User: The target is acetone carboxylase from Rothia, possibly just one domain of it: MGSLAGSSSPSLDICSRKGCHNEATYQILWNNPKVHTPERRKIWLACHEHVQWLENYLRERELWKQTLPFPQKS

The starting binder is a nanobody: EVQLVESGGGLVQPGGSLRLSCAASGFTGKYYLDSWVRQAPGKGLEWVADIFSYGGLIYYVDSVKGRFTISRDNAKKSLYLQMNSLRAEDTAVYYCARDDTRYMSLGDFDHRGQGTLVTVSS

Co-folded model of the target and the binder:
Amino acid sequence: MGSLAGSSSPSLDICSRKGCHNEATYQILWNNPKVHTPERRKIWLACHEHVQWLENYLRERELWKQTLPFPQKS
Amino acid sequence: EVQLVESGGGLVQPGGSLRLSCAASGFTGKYYLDSWVRQAPGKGLEWVADIFSYGGLIYYVDSVKGRFTISRDNAKKSLYLQMNSLRAEDTAVYYCARDDTRYMSLGDFDHRGQGTLVTVSS
């Protein structure tokens, strides 16, 4: 929690939920069968707080395929 | 300004090979979904291949599997498509594309370059 927290860091990949700025720790793979071939994978990123919410959003629309870990830093 | 610039297209005979390059600039994140898409004359866009910037996840449309290889060089901010065993059906303008993962986007190919023409003909 130092005085330099986040101020000198490059932009981080953050959670896909609108309004969230948490660092992503999951990647959520999805596919829309109405417009995508079955092999196509789209990706959202999710933080620990919102991963279940984002998964549920995609599952309700029959889009979800897989959730995998995502690195906290590179 | 964000930019994607394709290069490496040309005329090649069936069975030949080409390597396409895509230079990316102006993007601020480190993790992207990058794609190659193509548009044959008079047709819509067809997705060809994806590469995720982390974990090495790679996906291909079935028609190119085993013939095309997508790769990237993060240090050079470049995306590549090695195309082998080319067929007449592969004739198209090829675009690289980069998707935004933020704001719950359901869109495709949020950023796309100008394209590079590949013609496979005898």

Where does it sit?

Model: It covers target strand residues Lys42 to Leu45, the loops carrying Asp13, Ser16 and Arg40, and a helical patch of Trp53, Leu54 and Tyr57. Numbering runs sequentially along each chain. All structures and outcomes here are computed, and none comes from an experiment.

User: What does Tyr54Gly/Ser105Thr do to the binder?

Model: The variant ranks about the same, so the parent sequence, the best design so far, stays. Glycine gives up the ring's packing against target Phe70 and Pro71, while threonine keeps the backbone hydrogen bond to target Trp44.

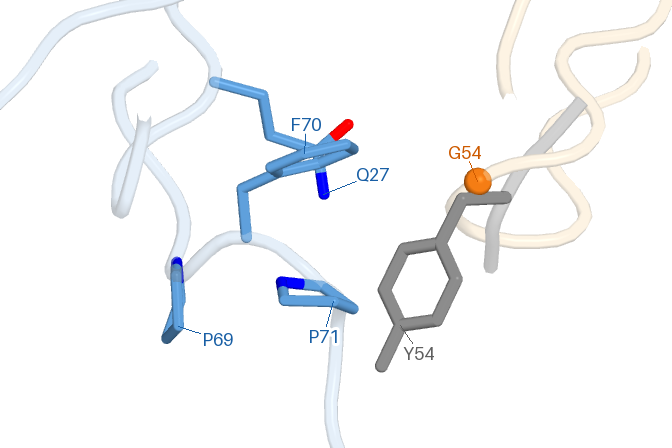
Tyr54Gly, with the old side chain gray, the new one orange, and target residues including Phe70 and Pro71 blue. These views use one predicted model apiece and draw its polar contacts as dashes; the text follows the consensus of the predictions, so the two can differ.

User: And Thr28Trp/Asp108Phe?

Model: Predicted affinity falls, and no reliable pose emerges. Binder Thr28 has no stable contact, but Asp108 in CDR3 hydrogen-bonds to target His36 and pairs with Arg40 and Lys42. Losing that charge is the likelier cause.

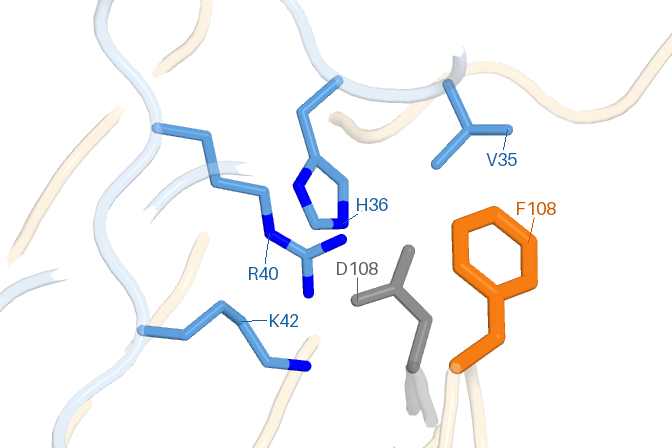
Asp108Phe beside target His36, Arg40 and Lys42.

User: What about Lys30Arg/Tyr54Phe?

Model: It ranks higher and becomes the parent sequence. Position 30 in CDR1 only grazes the target with either residue, and phenylalanine in CDR2 still rests against target Phe70. These contacts do not explain the gain.

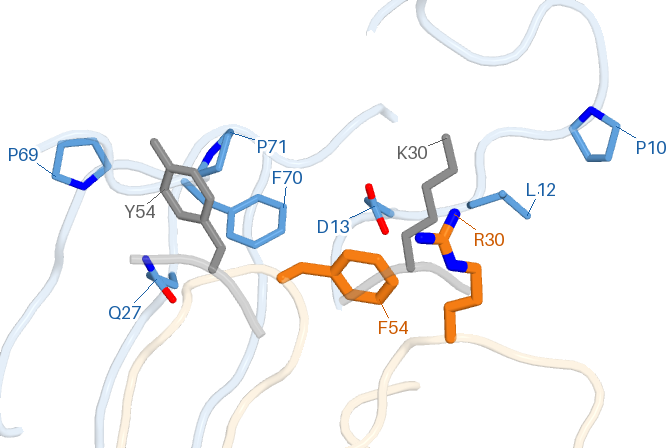
Lys30Arg/Tyr54Phe with target Leu12, Asp13 and Phe70.

User: How does Phe109Pro fare?

Model: Predicted affinity decreases. The CDR3 phenylalanine lies against target Arg40, whereas the proline variant cannot be placed with confidence. Proline removes the ring and may also distort the loop.

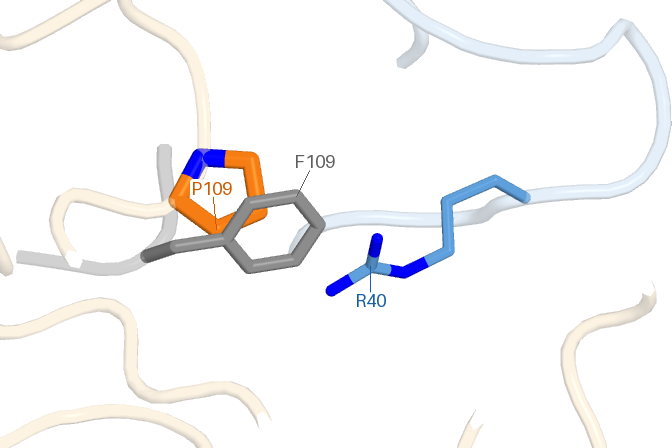
Phe109Pro beside target Arg40.

User: And Phe109Trp?

Model: The ranking is essentially unchanged, so phenylalanine stays. Tryptophan also covers target Arg40, suggesting that either aromatic face suits the flat charged group of arginine.

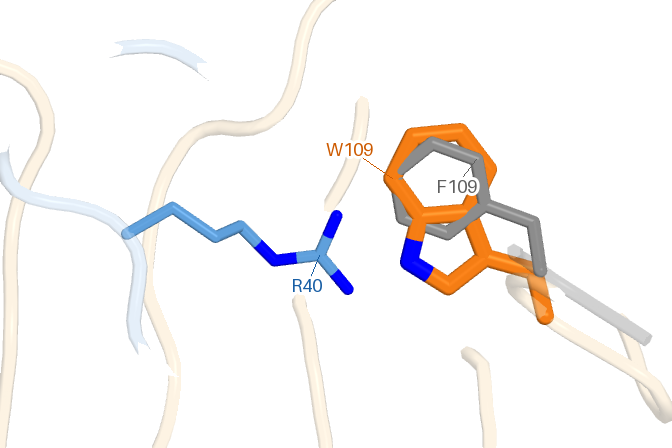
Phe109Trp beside target Arg40.

User: What happens with Tyr31Lys/Asp50Tyr?

Model: It ranks lower, with an uncertain pose. In the parent sequence, Tyr31 hydrogen-bonds to the target's Leu12 backbone and touches Asp13 and Ile14, while binder Asp50 forms a salt bridge with target Arg40. Either loss could matter.

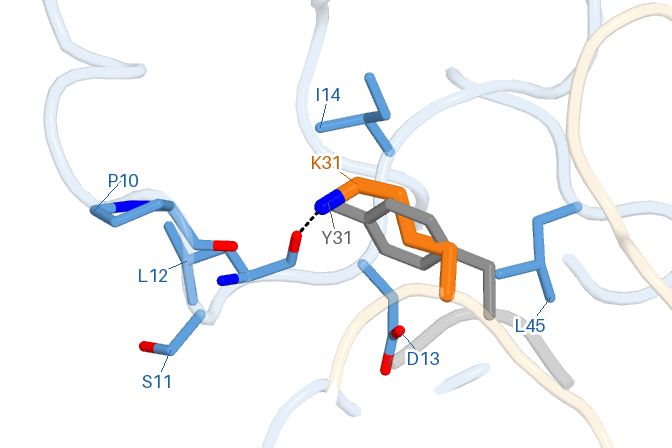
Tyr31Lys near target Leu12, Asp13 and Ile14.

User: What does Arg102Gln do?

Model: Predicted affinity rises sharply, and the mutation is carried forward. The CDR3 arginine only brushes target Ser16, and glutamine has no steady partner. Elsewhere, binder Tyr32 gains a hydrogen bond to the target's Ile43 backbone, and binder Tyr103 loses one to Ser16. The contacts leave the gain unclear, though shedding positive charge near target Arg17 and Lys18 may help.

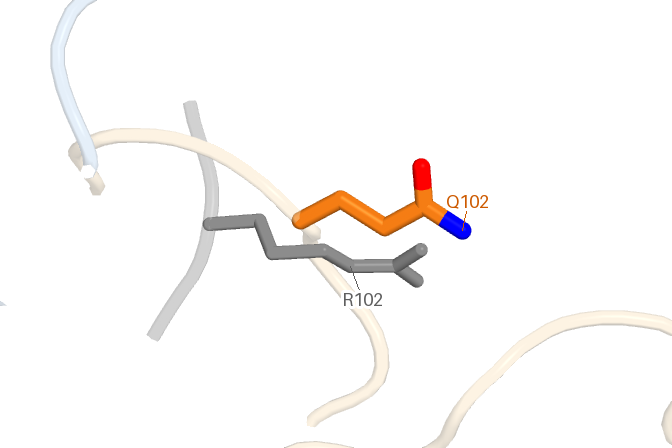
Arg102Gln, with no target residue near enough to draw.

User: And Arg30Ser/Tyr103Ser?

Model: This variant ranks far worse. Binder Arg30 now hydrogen-bonds to the target's Leu12 backbone, and binder Tyr103 leans on target Lys18. Neither serine holds a contact, probably because both are too short.

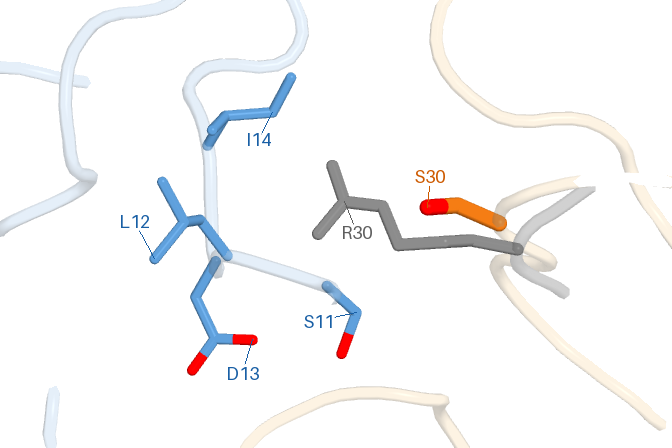
Arg30Ser near target Ser11, Leu12 and Asp13.

User: How about Arg30Lys/Phe54His?

Model: Predicted affinity falls steeply, and the pose shifts. Lysine loses the hydrogen bond to target Leu12, and histidine loses the packing against target Ile43, Leu45 and Phe70. That greasy patch plausibly suits the more polar ring poorly.

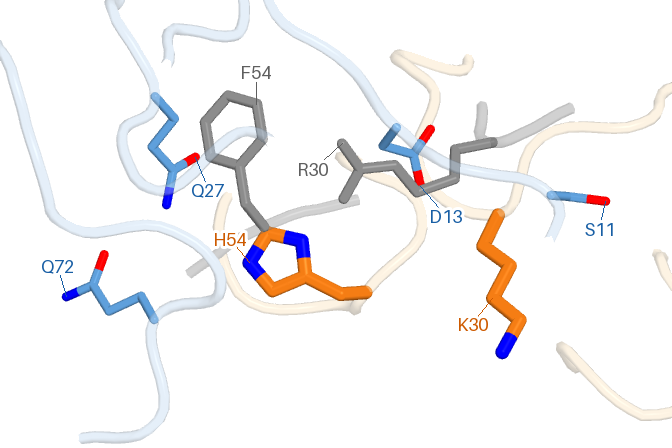
Arg30Lys/Phe54His near target Asp13 and Gln27, with the old binder laid onto the new pose.

User: What of Asp99Trp/Met104Arg?

Model: It is far inferior by the score and has no dependable pose. Binder Asp99 pairs with target Lys42, and binder Met104 nestles among target Trp44, Trp53, Leu54 and Tyr57. Removing a salt bridge and putting charge into a hydrophobic pocket could both hurt.

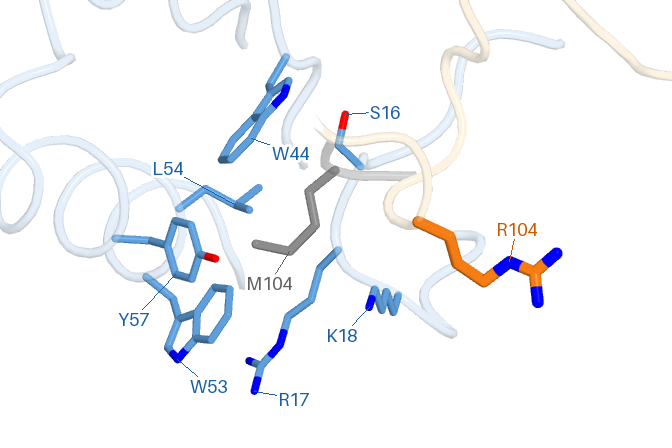
Met104Arg laid onto the earlier pose, among target Trp44, Trp53 and Tyr57.

User: And Gln102Lys/Ser105Thr?

Model: Predicted affinity decreases. Threonine preserves the backbone bond to target Trp44, while lysine merely skims target Ser16, and binder Arg30 loses its bond to Leu12. Restoring positive charge at 102 may be the cost, though this pair does not isolate it.

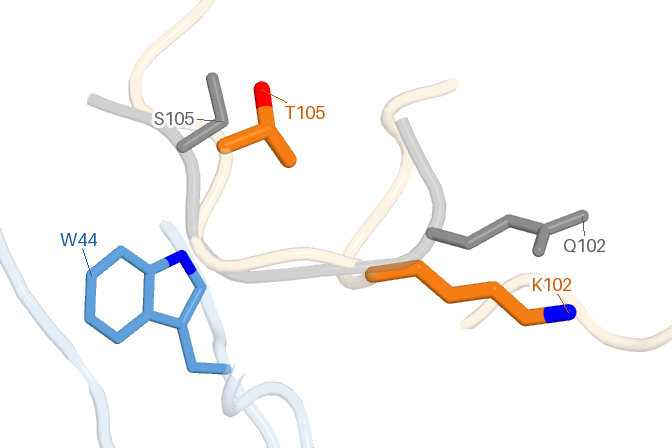
Gln102Lys/Ser105Thr with target Trp44.

User: What does Tyr31Met/Phe52Ile do?

Model: It ranks far higher and becomes the parent sequence. Neither residue at 31 has a steady contact here. In CDR2, phenylalanine touches target Ile43, whereas isoleucine also reaches Leu29 and Arg41. The pose shifts, and binder Tyr32 trades its bond to Ile43 for contacts with target Asp13 and Leu45. The smaller, branched side chain may let the surfaces settle together, although either mutation could contribute.

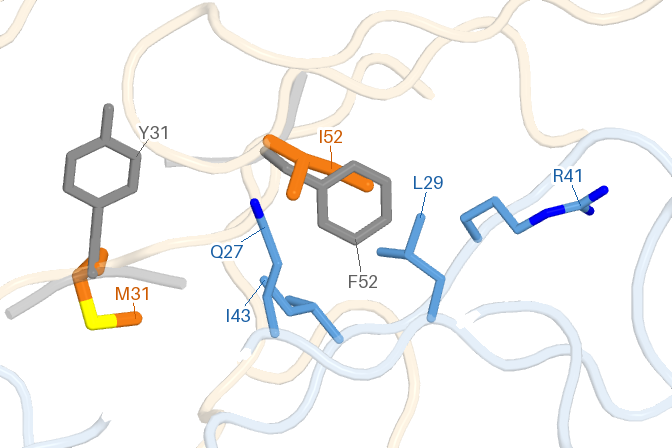
Tyr31Met/Phe52Ile with target Leu29, Arg41 and Ile43, the old binder laid onto the new pose.

User: And Arg30His/Leu57Ile?

Model: There is a large fall in predicted affinity. Binder Arg30 now forms a salt bridge with target Asp13, which the shorter, mostly neutral histidine loses. As the pose moves, binder residue 57 leaves target Leu29 and Leu68 for Gln27, Ile43 and Phe70, and binder Tyr32 also lets go of Asp13.

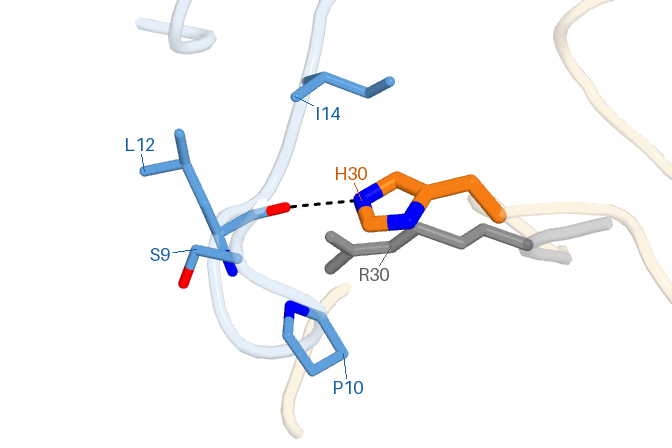
Arg30His near target Leu12 and Ile14, with the old binder laid onto the new pose.

User: How does Tyr32Glu/Met104Trp fare?

Model: It ranks much lower, and its placement is unreliable. Glutamate would put a like charge beside target Asp13, the tyrosine's hydrogen-bond partner, and remove a well-packed ring. Tryptophan may be too bulky for the pocket that flexible methionine fills.

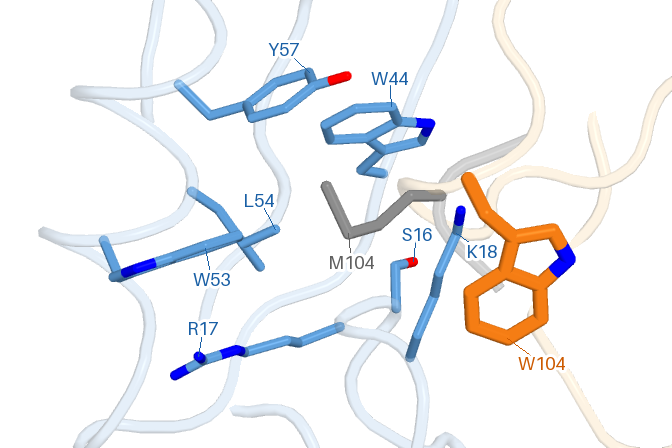
Met104Trp laid onto the earlier pose, among target Trp44, Leu54 and Tyr57.

User: What about Ile52Phe/Gln102Lys?

Model: Predicted affinity decreases greatly. Phenylalanine meets the same target residues as isoleucine, but binder Ser53 loses its hydrogen bond to target Gln27. Binder Gln102 now bonds to the target's Ile14 backbone, which lysine fails to do. Both bulk and charge may contribute.

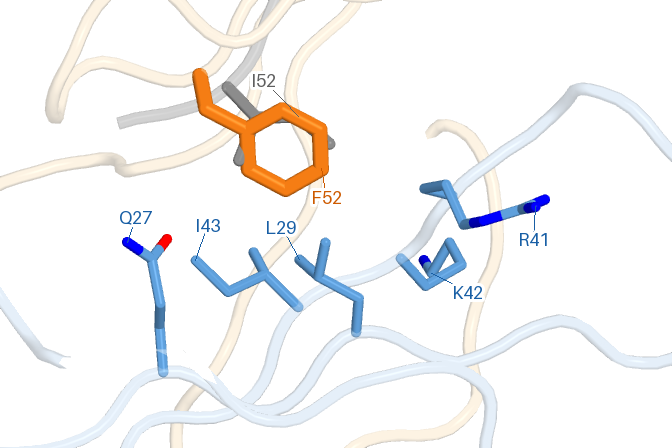
Ile52Phe against target Leu29, Arg41 and Ile43.

User: And Ile52Glu/Leu57Tyr?

Model: The variant is much inferior by the score, with no trustworthy pose. Binder Ile52 and Leu57 together cover target Leu29, Ile43 and Leu68. A carboxylate probably suits this nonpolar surface badly, despite target Arg41 nearby, and tyrosine may crowd it.

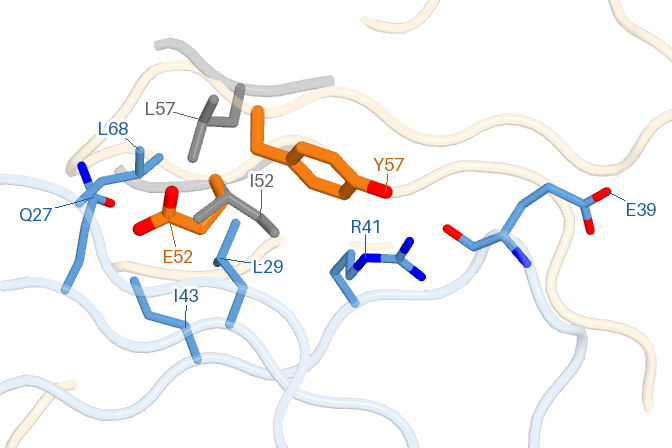
Ile52Glu/Leu57Tyr laid onto the earlier pose, near target Leu29, Ile43 and Leu68.

User: What happens with Ile52Trp/Asp99Glu?

Model: It ranks far lower. Tryptophan touches target Lys42 and Ile43 but abandons Leu29 and Arg41. Glutamate keeps the salt bridge to target Lys42 and loses the one to Arg40, suggesting that length matters as well as charge. Binder Arg30 and Tyr32 also lose packing against target Asp13.

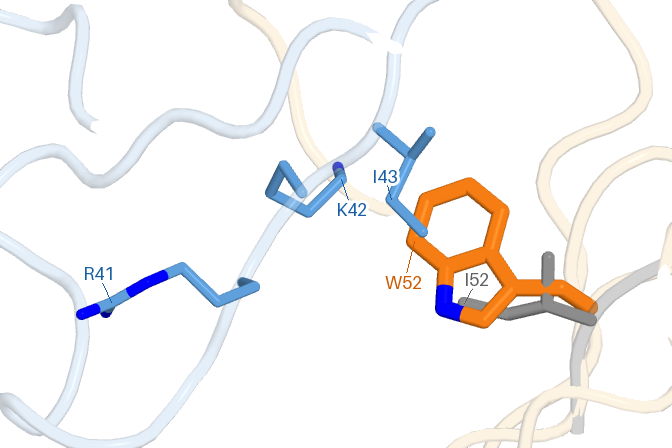
Ile52Trp near target Arg41, Lys42 and Ile43, with the old binder laid onto the new pose.

User: And Ile52Phe/Ser105Thr?

Model: Predicted affinity falls markedly. Both positions keep their partners, but binder Ser53 and Leu57 lose target Gln27 and Leu29, respectively. Since Ser105Thr is tolerated in an earlier pair, the likelier cause is the ring disturbing its CDR2 neighbours.

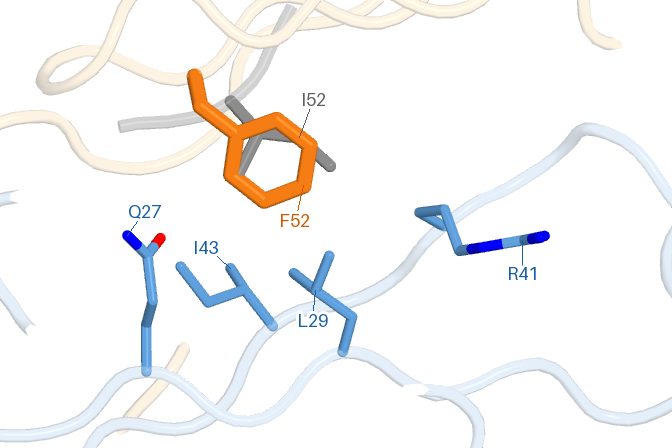
Ile52Phe with target Gln27, Leu29 and Ile43.

User: Which design is best overall?

Model: The one carrying Lys30Arg/Tyr31Met/Phe52Ile/Tyr54Phe/Arg102Gln, which ranks far better than the start and has a confidently predicted interface: EVQLVESGGGLVQPGGSLRLSCAASGFTGRMYLDSWVRQAPGKGLEWVADIISFGGLIYYVDSVKGRFTISRDNAKKSLYLQMNSLRAEDTAVYYCARDDTQYMSLGDFDHRGQGTLVTVSS

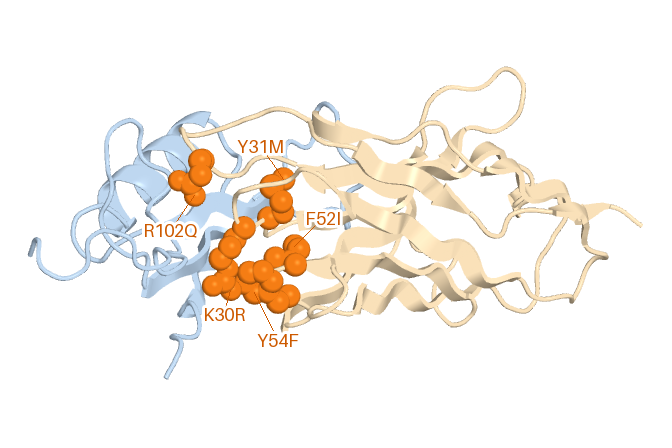
The final complex, with the target pale blue, the binder pale orange and the mutated side chains as orange spheres.

User: What does this target want from a binder?

Model: The predictions favor aspartates at binder positions 50, 99 and 108, facing target Arg40 and Lys42, with an aromatic ring at 109 over Arg40. In CDR3, they favor Met104 in the hydrophobic pocket, Tyr103 against target Lys18 and neutral glutamine at 102, alongside backbone hydrogen bonds to target Ser16, Lys42 and Trp44. Binder Arg30 and Tyr32 engage target Asp13, while aliphatic Ile52 and Leu57 cover the patch around target Leu29.

They disfavor positive charge at binder positions 102 and 104, rings or an acid at 52, shorter residues at 30, proline at 109 and replacement of those aspartates. Most of these preferences are inferred from paired mutations, and only positions 102 and 109 are tested alone.